# A nanobody against ribosomal protein S30

The target was 30S ribosomal protein S30 from Flavobacteriaceae: MEFTIQFVQTPTNDVAHDIVFDKLEQLGEHYSWLIRAKVFFRDVKDSKGKGKICEITLSCPGPQVFASSDEESFEAAAKETIRDLDVQLKKRKDEMQEH

The starting binder was a nanobody (VHH): QVQLQESGGGLVQPGGSLRLSCAASGFTFSEYFLYWVRQAPEKGLEWVSTISTSGSYSYYKDSVKGRFTVSRDNAKNTLYLQMNSLKPEDAAQYYCAKNLNGEFTHGGSFDGYPYRGQGTQVTVSS

The site combined a target helix, bearing D14, V15, H17, D18 and F21, with the strand from E2 to Q6 and the loop residue T12. The binder's CDR2 and F33 of CDR1 faced the helix, while F104 and H106 of CDR3 made backbone hydrogen bonds to the strand.

Every structure and effect described here was computed, not measured. Numbering is sequential along each chain rather than by an antibody scheme, and residues below belong to the binder unless assigned to the target.

## CDR2 and the CDR3 flank

When S to L at position 56 was introduced, the predicted complex was tighter. Neither side chain held a steady contact, and although F104 shifted its packing from target F21 to target T12, the contacts offered no clear explanation. This became the best design so far.

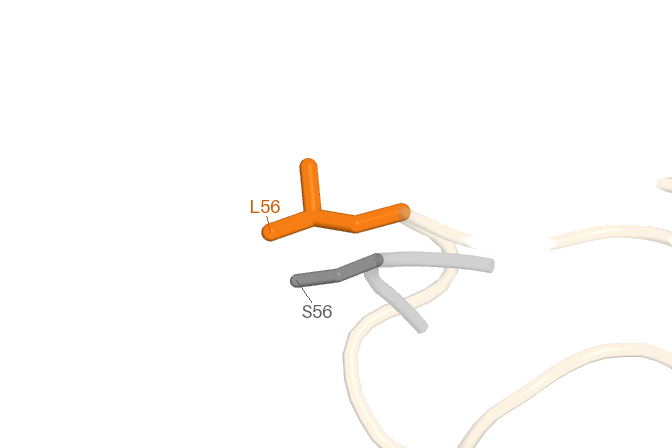
S to L at position 56, with no target residue near enough to draw; close-ups show old side chains in gray, new ones in orange and target residues in blue. Here and below, any dashes link polar atoms that lie close in one sampled model; the discussion ignores those that don't recur across predictions.

S to G at position 52 with F to V at position 110 left the binder about equally potent in the prediction. Glycine gave up the serine's hydrogen bond to target D14, but T53 gained packing there, perhaps compensating. Position 110 stayed out of the interface, and neither replacement was kept.

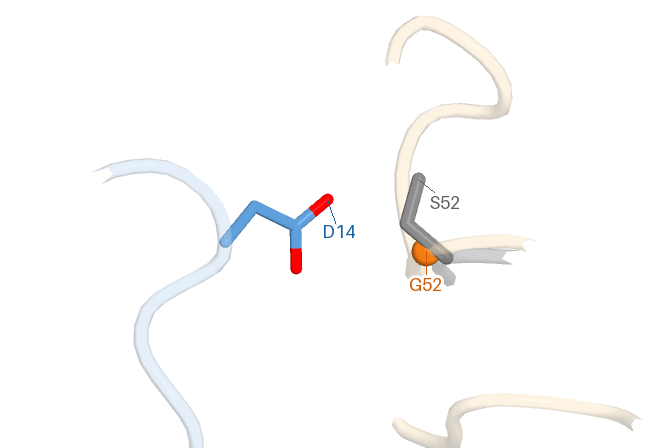
S to G at position 52, beside target D14.

The variant with S to T at position 52, T to V at position 105 and G to P at position 108 was expected to bind about as well as the best design so far. T52 preserved the hydrogen bond to target D14, V105 settled against target T4, and position 108 still only grazed target E2. F33 and W47 lost some packing, and the variant was set aside.

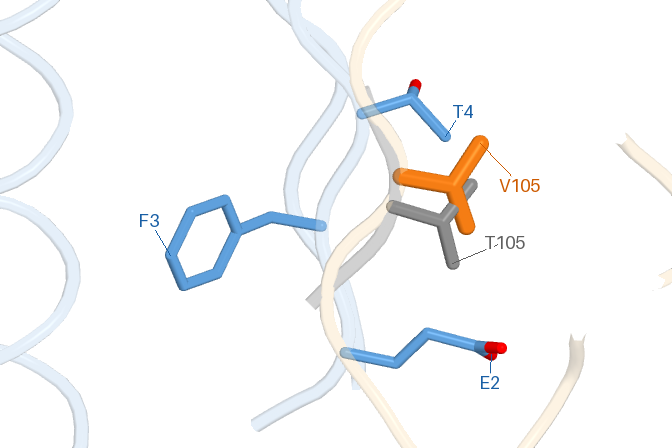
T to V at position 105, with target E2, F3 and T4.

With T to P at position 53, T to V at position 105 and G to P at position 108, predicted binding went down. Proline has neither a hydroxyl nor a backbone NH, and the hydrogen bond from position 53 to target D14 disappeared. The CDR3 pair matched the previous variant's, suggesting that proline was costly in this background, which still had S52.

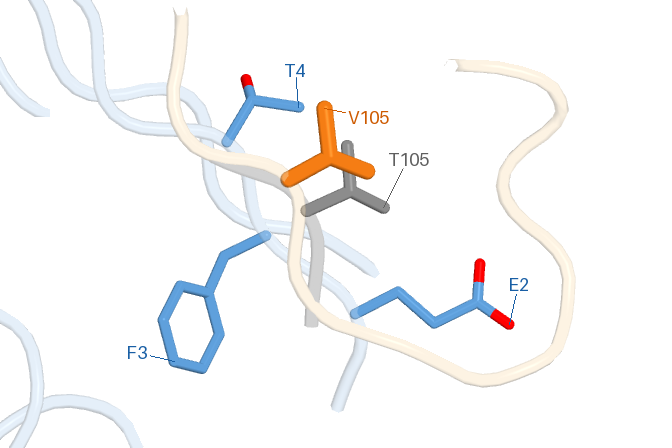
T to V at position 105, alongside target E2, F3 and T4.

## The aromatic contacts along the helix

With F to S at position 33, S to K at position 52 and E to K at position 103, the modelled grip loosened sharply. The binder could not be placed reliably, so its new contacts were unknown. Removing the ring that covered target T12, D14 and H17, or crowding a lysine into a serine's place, might have been responsible.

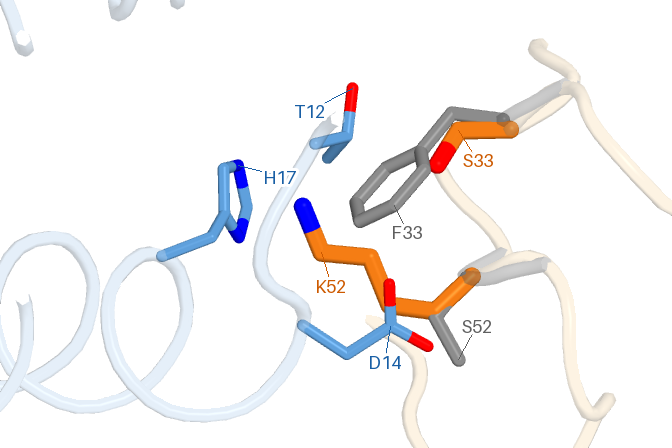
F to S at position 33 and S to K at position 52, laid onto the earlier design's pose near target T12, D14 and H17.

Checked in silico, S to Y at position 54, G to S at position 102 and H to V at position 106 looked like a downgrade. H106 had paired with the backbone of target F3 and reached target F21 and E25. Valine might have been too short, but no trustworthy arrangement emerged to separate the three replacements.

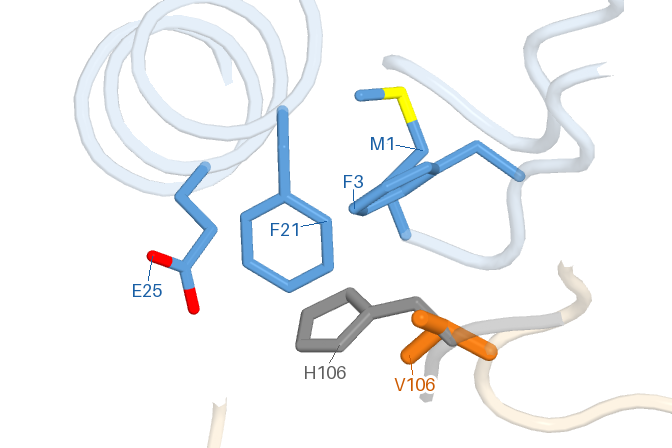
H to V at position 106, with target M1, F3, F21 and E25.

When Y to A at position 59 and N to Q at position 101 were introduced, the predicted complex was far weaker and its geometry uncertain. Y59 had hydrogen bonded to target H17 and D18 and rested against target F21, whereas N101 had only brushed the target. Losing the tyrosine was the likelier cause.

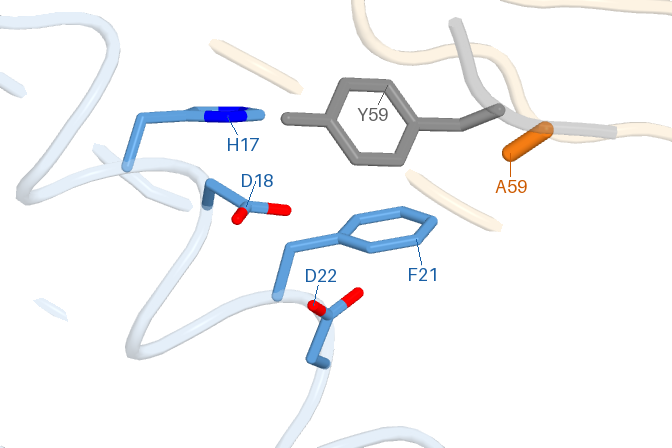
Y to A at position 59, with target H17, D18, F21 and D22.

Y to F at position 57, on its own, left predicted potency about the same. The ring still lay against target D14 and D18 and now reached target V15, so the hydroxyl appeared dispensable. The best design so far retained its tyrosine.

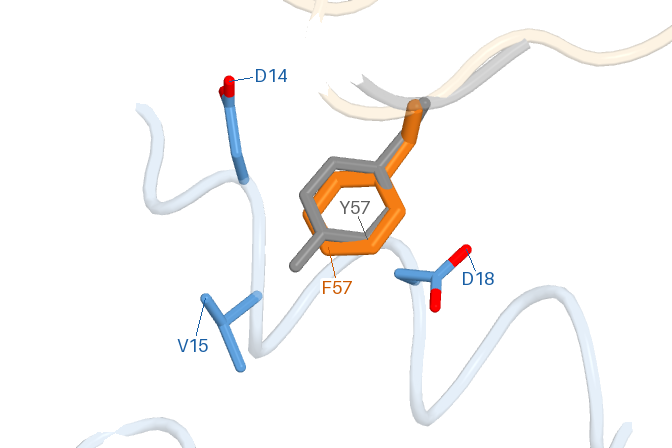
Y to F at position 57, with target D14, V15 and D18.

The variant with Y to H at position 57, Y to M at position 59 and E to T at position 103 was expected to bind less tightly. Its placement was unreliable, but both tyrosines had lain on the helix, and methionine could not supply the hydroxyl of Y59, which plausibly contributed.

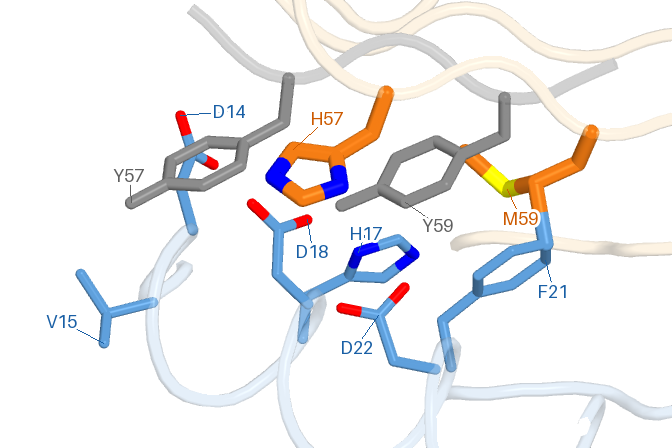
Y to M at position 59 and Y to H at position 57, with target D14, V15, H17, D18 and F21.

With F to Y at position 33 and H to F at position 106, computed binding fell. Y33 gained a hydrogen bond to target H17 but left target D14, which also lost its bonds from S52 and T53. F106 kept the backbone pairing but no longer reached target E25. The disruption around the aspartate may have outweighed the new bond.

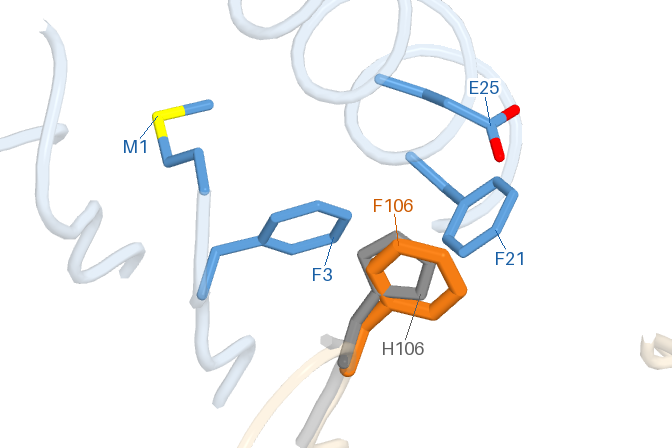
H to F at position 106, with target M1, F3, F21 and E25.

## Between the strand and the helix

With T to P at position 53, G to P at position 102 and H to R at position 106, the predicted grip loosened greatly, and no dependable binding mode remained. G102 had lain close to target I5, Q6 and F7, where proline might have distorted the loop, although the other replacements could have shared the blame.

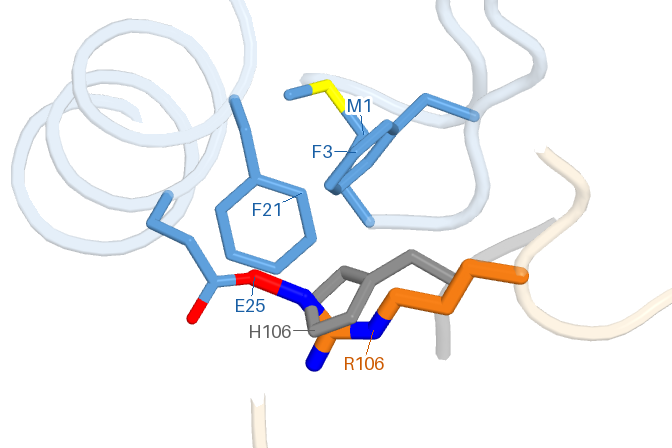
H to R at position 106, with target M1, F3, F21 and E25.

In silico, S to T at position 52, Y to F at position 57 and F to M at position 104 looked like an upgrade. T52 held the bond to target D14, and F57 added target V15. M104 kept its backbone bond to target I5 while trading target H17 for target F7, and H106 gained a hydrogen bond to target H17. Methionine was never tried alone, so the credit went to the combination, which became the best design so far.

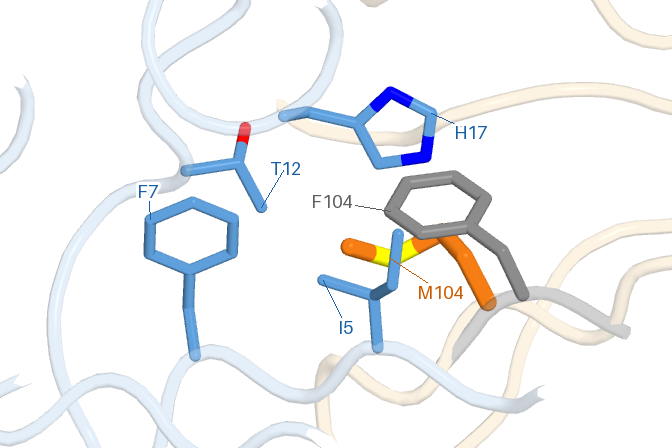
F to M at position 104, with target I5, F7, T12 and H17.

When F to M at position 57, Y to F at position 59 and G to Q at position 102 were introduced, the modelled complex was much weaker, with no settled orientation. The variant removed a ring from the helix, deleted the hydroxyl serving target H17 and D18, and replaced a glycine that by then paired with the backbone of target F7. Any of these could have mattered.

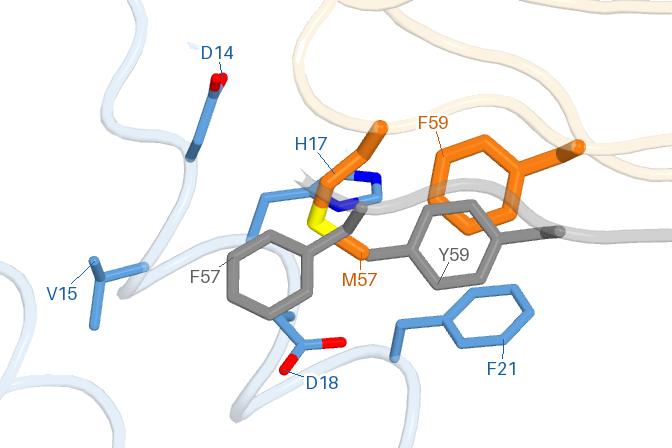
Y to F at position 59 and F to M at position 57, with target D14, V15, H17, D18 and F21.

T to P at position 53, M to F at position 104 and H to L at position 106 rendered the binder more potent in the prediction. P53 gave up hydrogen bonds to target D14 and leaned on target T12, and G102 lost its backbone bond. However, the restored F104 contacted target F3, I5, H17 and F21, while L106 kept the strand pairing and lay against target F21. Better hydrophobic packing may have paid for the lost bonds, and the effect of P53 seemed to depend on its neighbours. All three were carried forward.

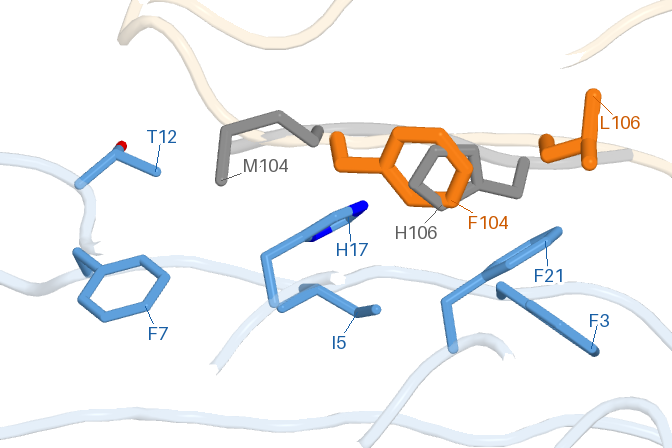
M to F at position 104 and H to L at position 106, with target F3, I5, F7, T12, H17 and F21.

## The rim of the interface

The variant with P to T at position 53, L to I at position 56 and F to L at position 110 was expected to bind far less tightly. T53 exchanged packing against target T12 for a hydrogen bond to target D14, I56 lost the leucine's glancing contact with the helix, and position 110 stayed clear. These small shifts did not explain so large a loss.

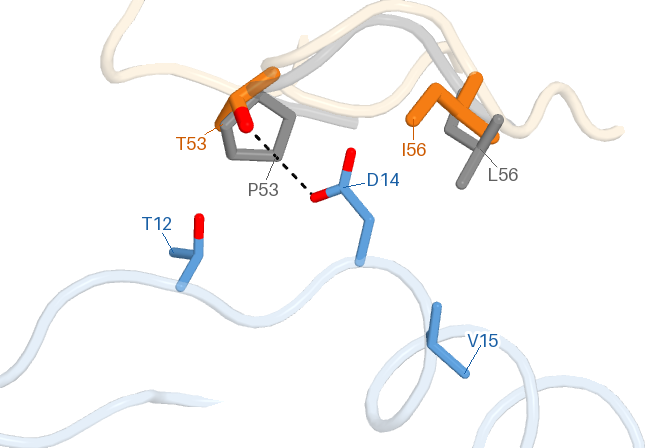
P to T at position 53 and L to I at position 56, with target T12, D14 and V15.

With L to R at position 56, F to W at position 57 and T to R at position 105, predicted binding dropped steeply. F57 had fitted against target D14, V15 and D18, and T105 against target T4. The larger side chains may have crowded those surfaces, but the structure was too uncertain to tell.

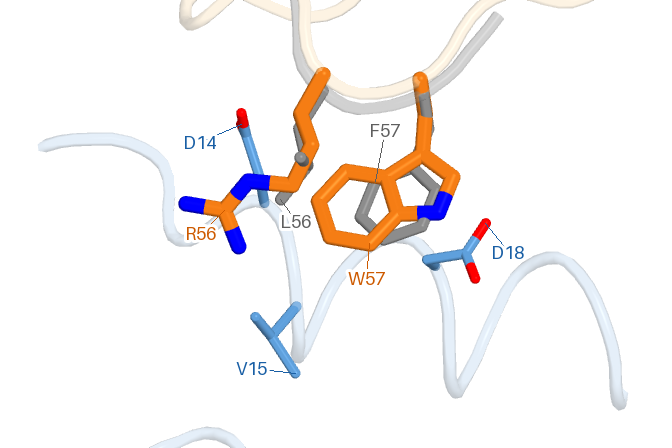
F to W at position 57 and L to R at position 56, with target D14, V15 and D18.

With F to Y at position 57, Y to G at position 59 and T to S at position 105, the computed grip loosened severely, leaving the new contacts unresolved. Tyrosine had already been tolerated at position 57, so suspicion fell mainly on G59, which lacked a side chain to reach target H17, D18 and F21.

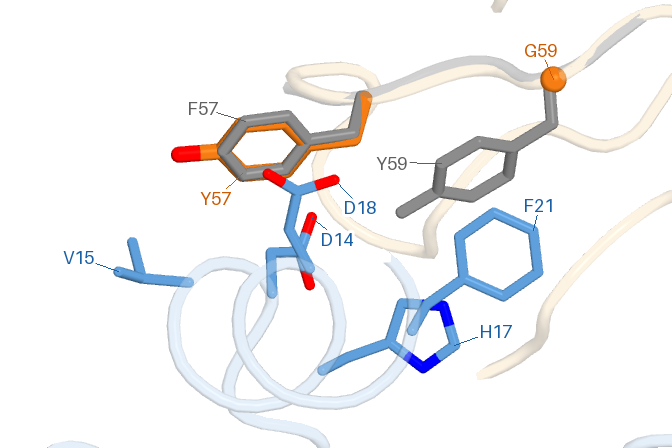
F to Y at position 57 and Y to G at position 59, laid onto the earlier design's pose near target D14, V15, H17, D18 and F21.

Checked computationally, T to V at position 105 with G to P at position 108 looked like an upgrade, and both were kept. V105 touched target T4 more lightly than threonine had, and P108 only skimmed target M1 and E2, so contacts did not account for the gain. Proline may have stiffened the loop usefully, though the same pair had brought no net gain in two earlier combinations.

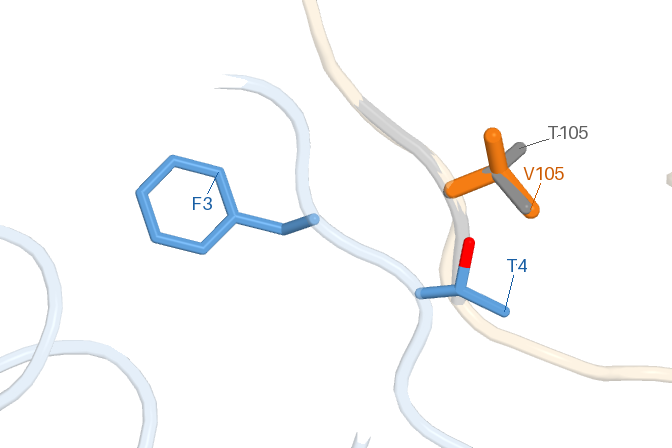
T to V at position 105, with target F3 and T4.

When Y to K at position 113 was introduced alone, the predicted complex was far weaker. Neither residue made lasting contact with the target, which suggested an indirect effect, perhaps the loss of a ring that supported CDR3.

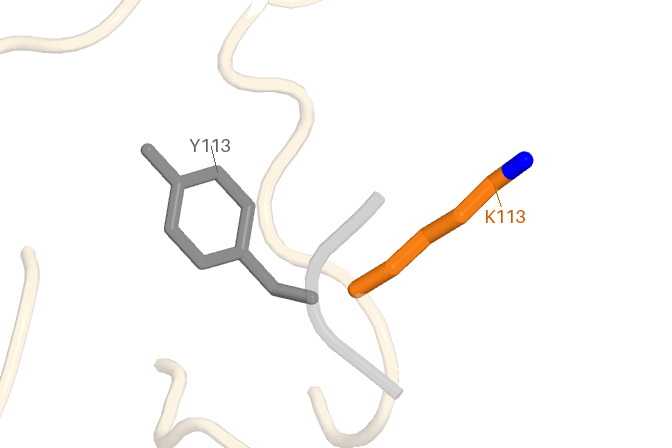
Y to K at position 113, with no target residue near enough to draw.

## The whole interface

The best design overall carried T52, P53, L56, F57, V105, L106 and P108: QVQLQESGGGLVQPGGSLRLSCAASGFTFSEYFLYWVRQAPEKGLEWVSTITPSGLFSYYKDSVKGRFTVSRDNAKNTLYLQMNSLKPEDAAQYYCAKNLNGEFVLGPSFDGYPYRGQGTQVTVSS

It was predicted to bind far better than the starting nanobody, through a confidently modelled interface.

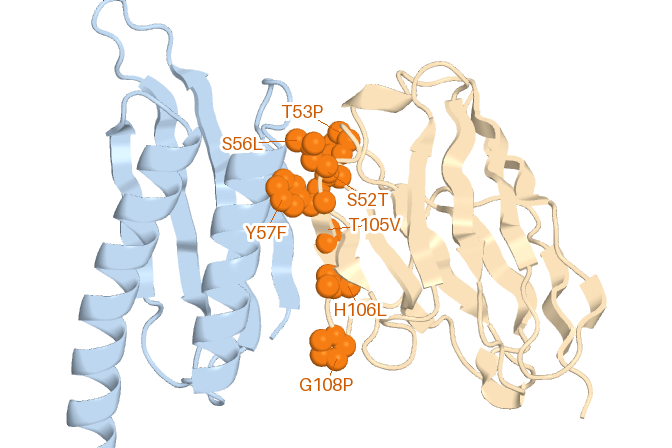
The final complex, with the target pale blue, the binder pale orange and side chains that differ from the start as orange spheres.

Along the helix, the predictions favored small hydroxyl side chains at positions 52 and 54 for target D14, although glycine was tolerated at 52. They also favored F33 over target T12 and H17, phenylalanine or tyrosine at 57, and leucine at 56. Y59 supplied both a ring for target H17 and F21 and a hydroxyl for target D18.

Along the strand, they favored backbone bonds from positions 104 and 106 to target I5 and F3, with hydrophobic side chains bridging toward the helix, best represented by F104 with L106. P53, V105 and P108 were favored only in particular combinations.

The predictions argued against lysine in place of Y113, despite its lack of direct contact. Every variant that replaced F33, Y59 or G102 also fared worse, as did every one that added lysine or arginine at the interface, despite the target's acidic residues. Those replacements always came with others, so they stood as cautions rather than isolated effects.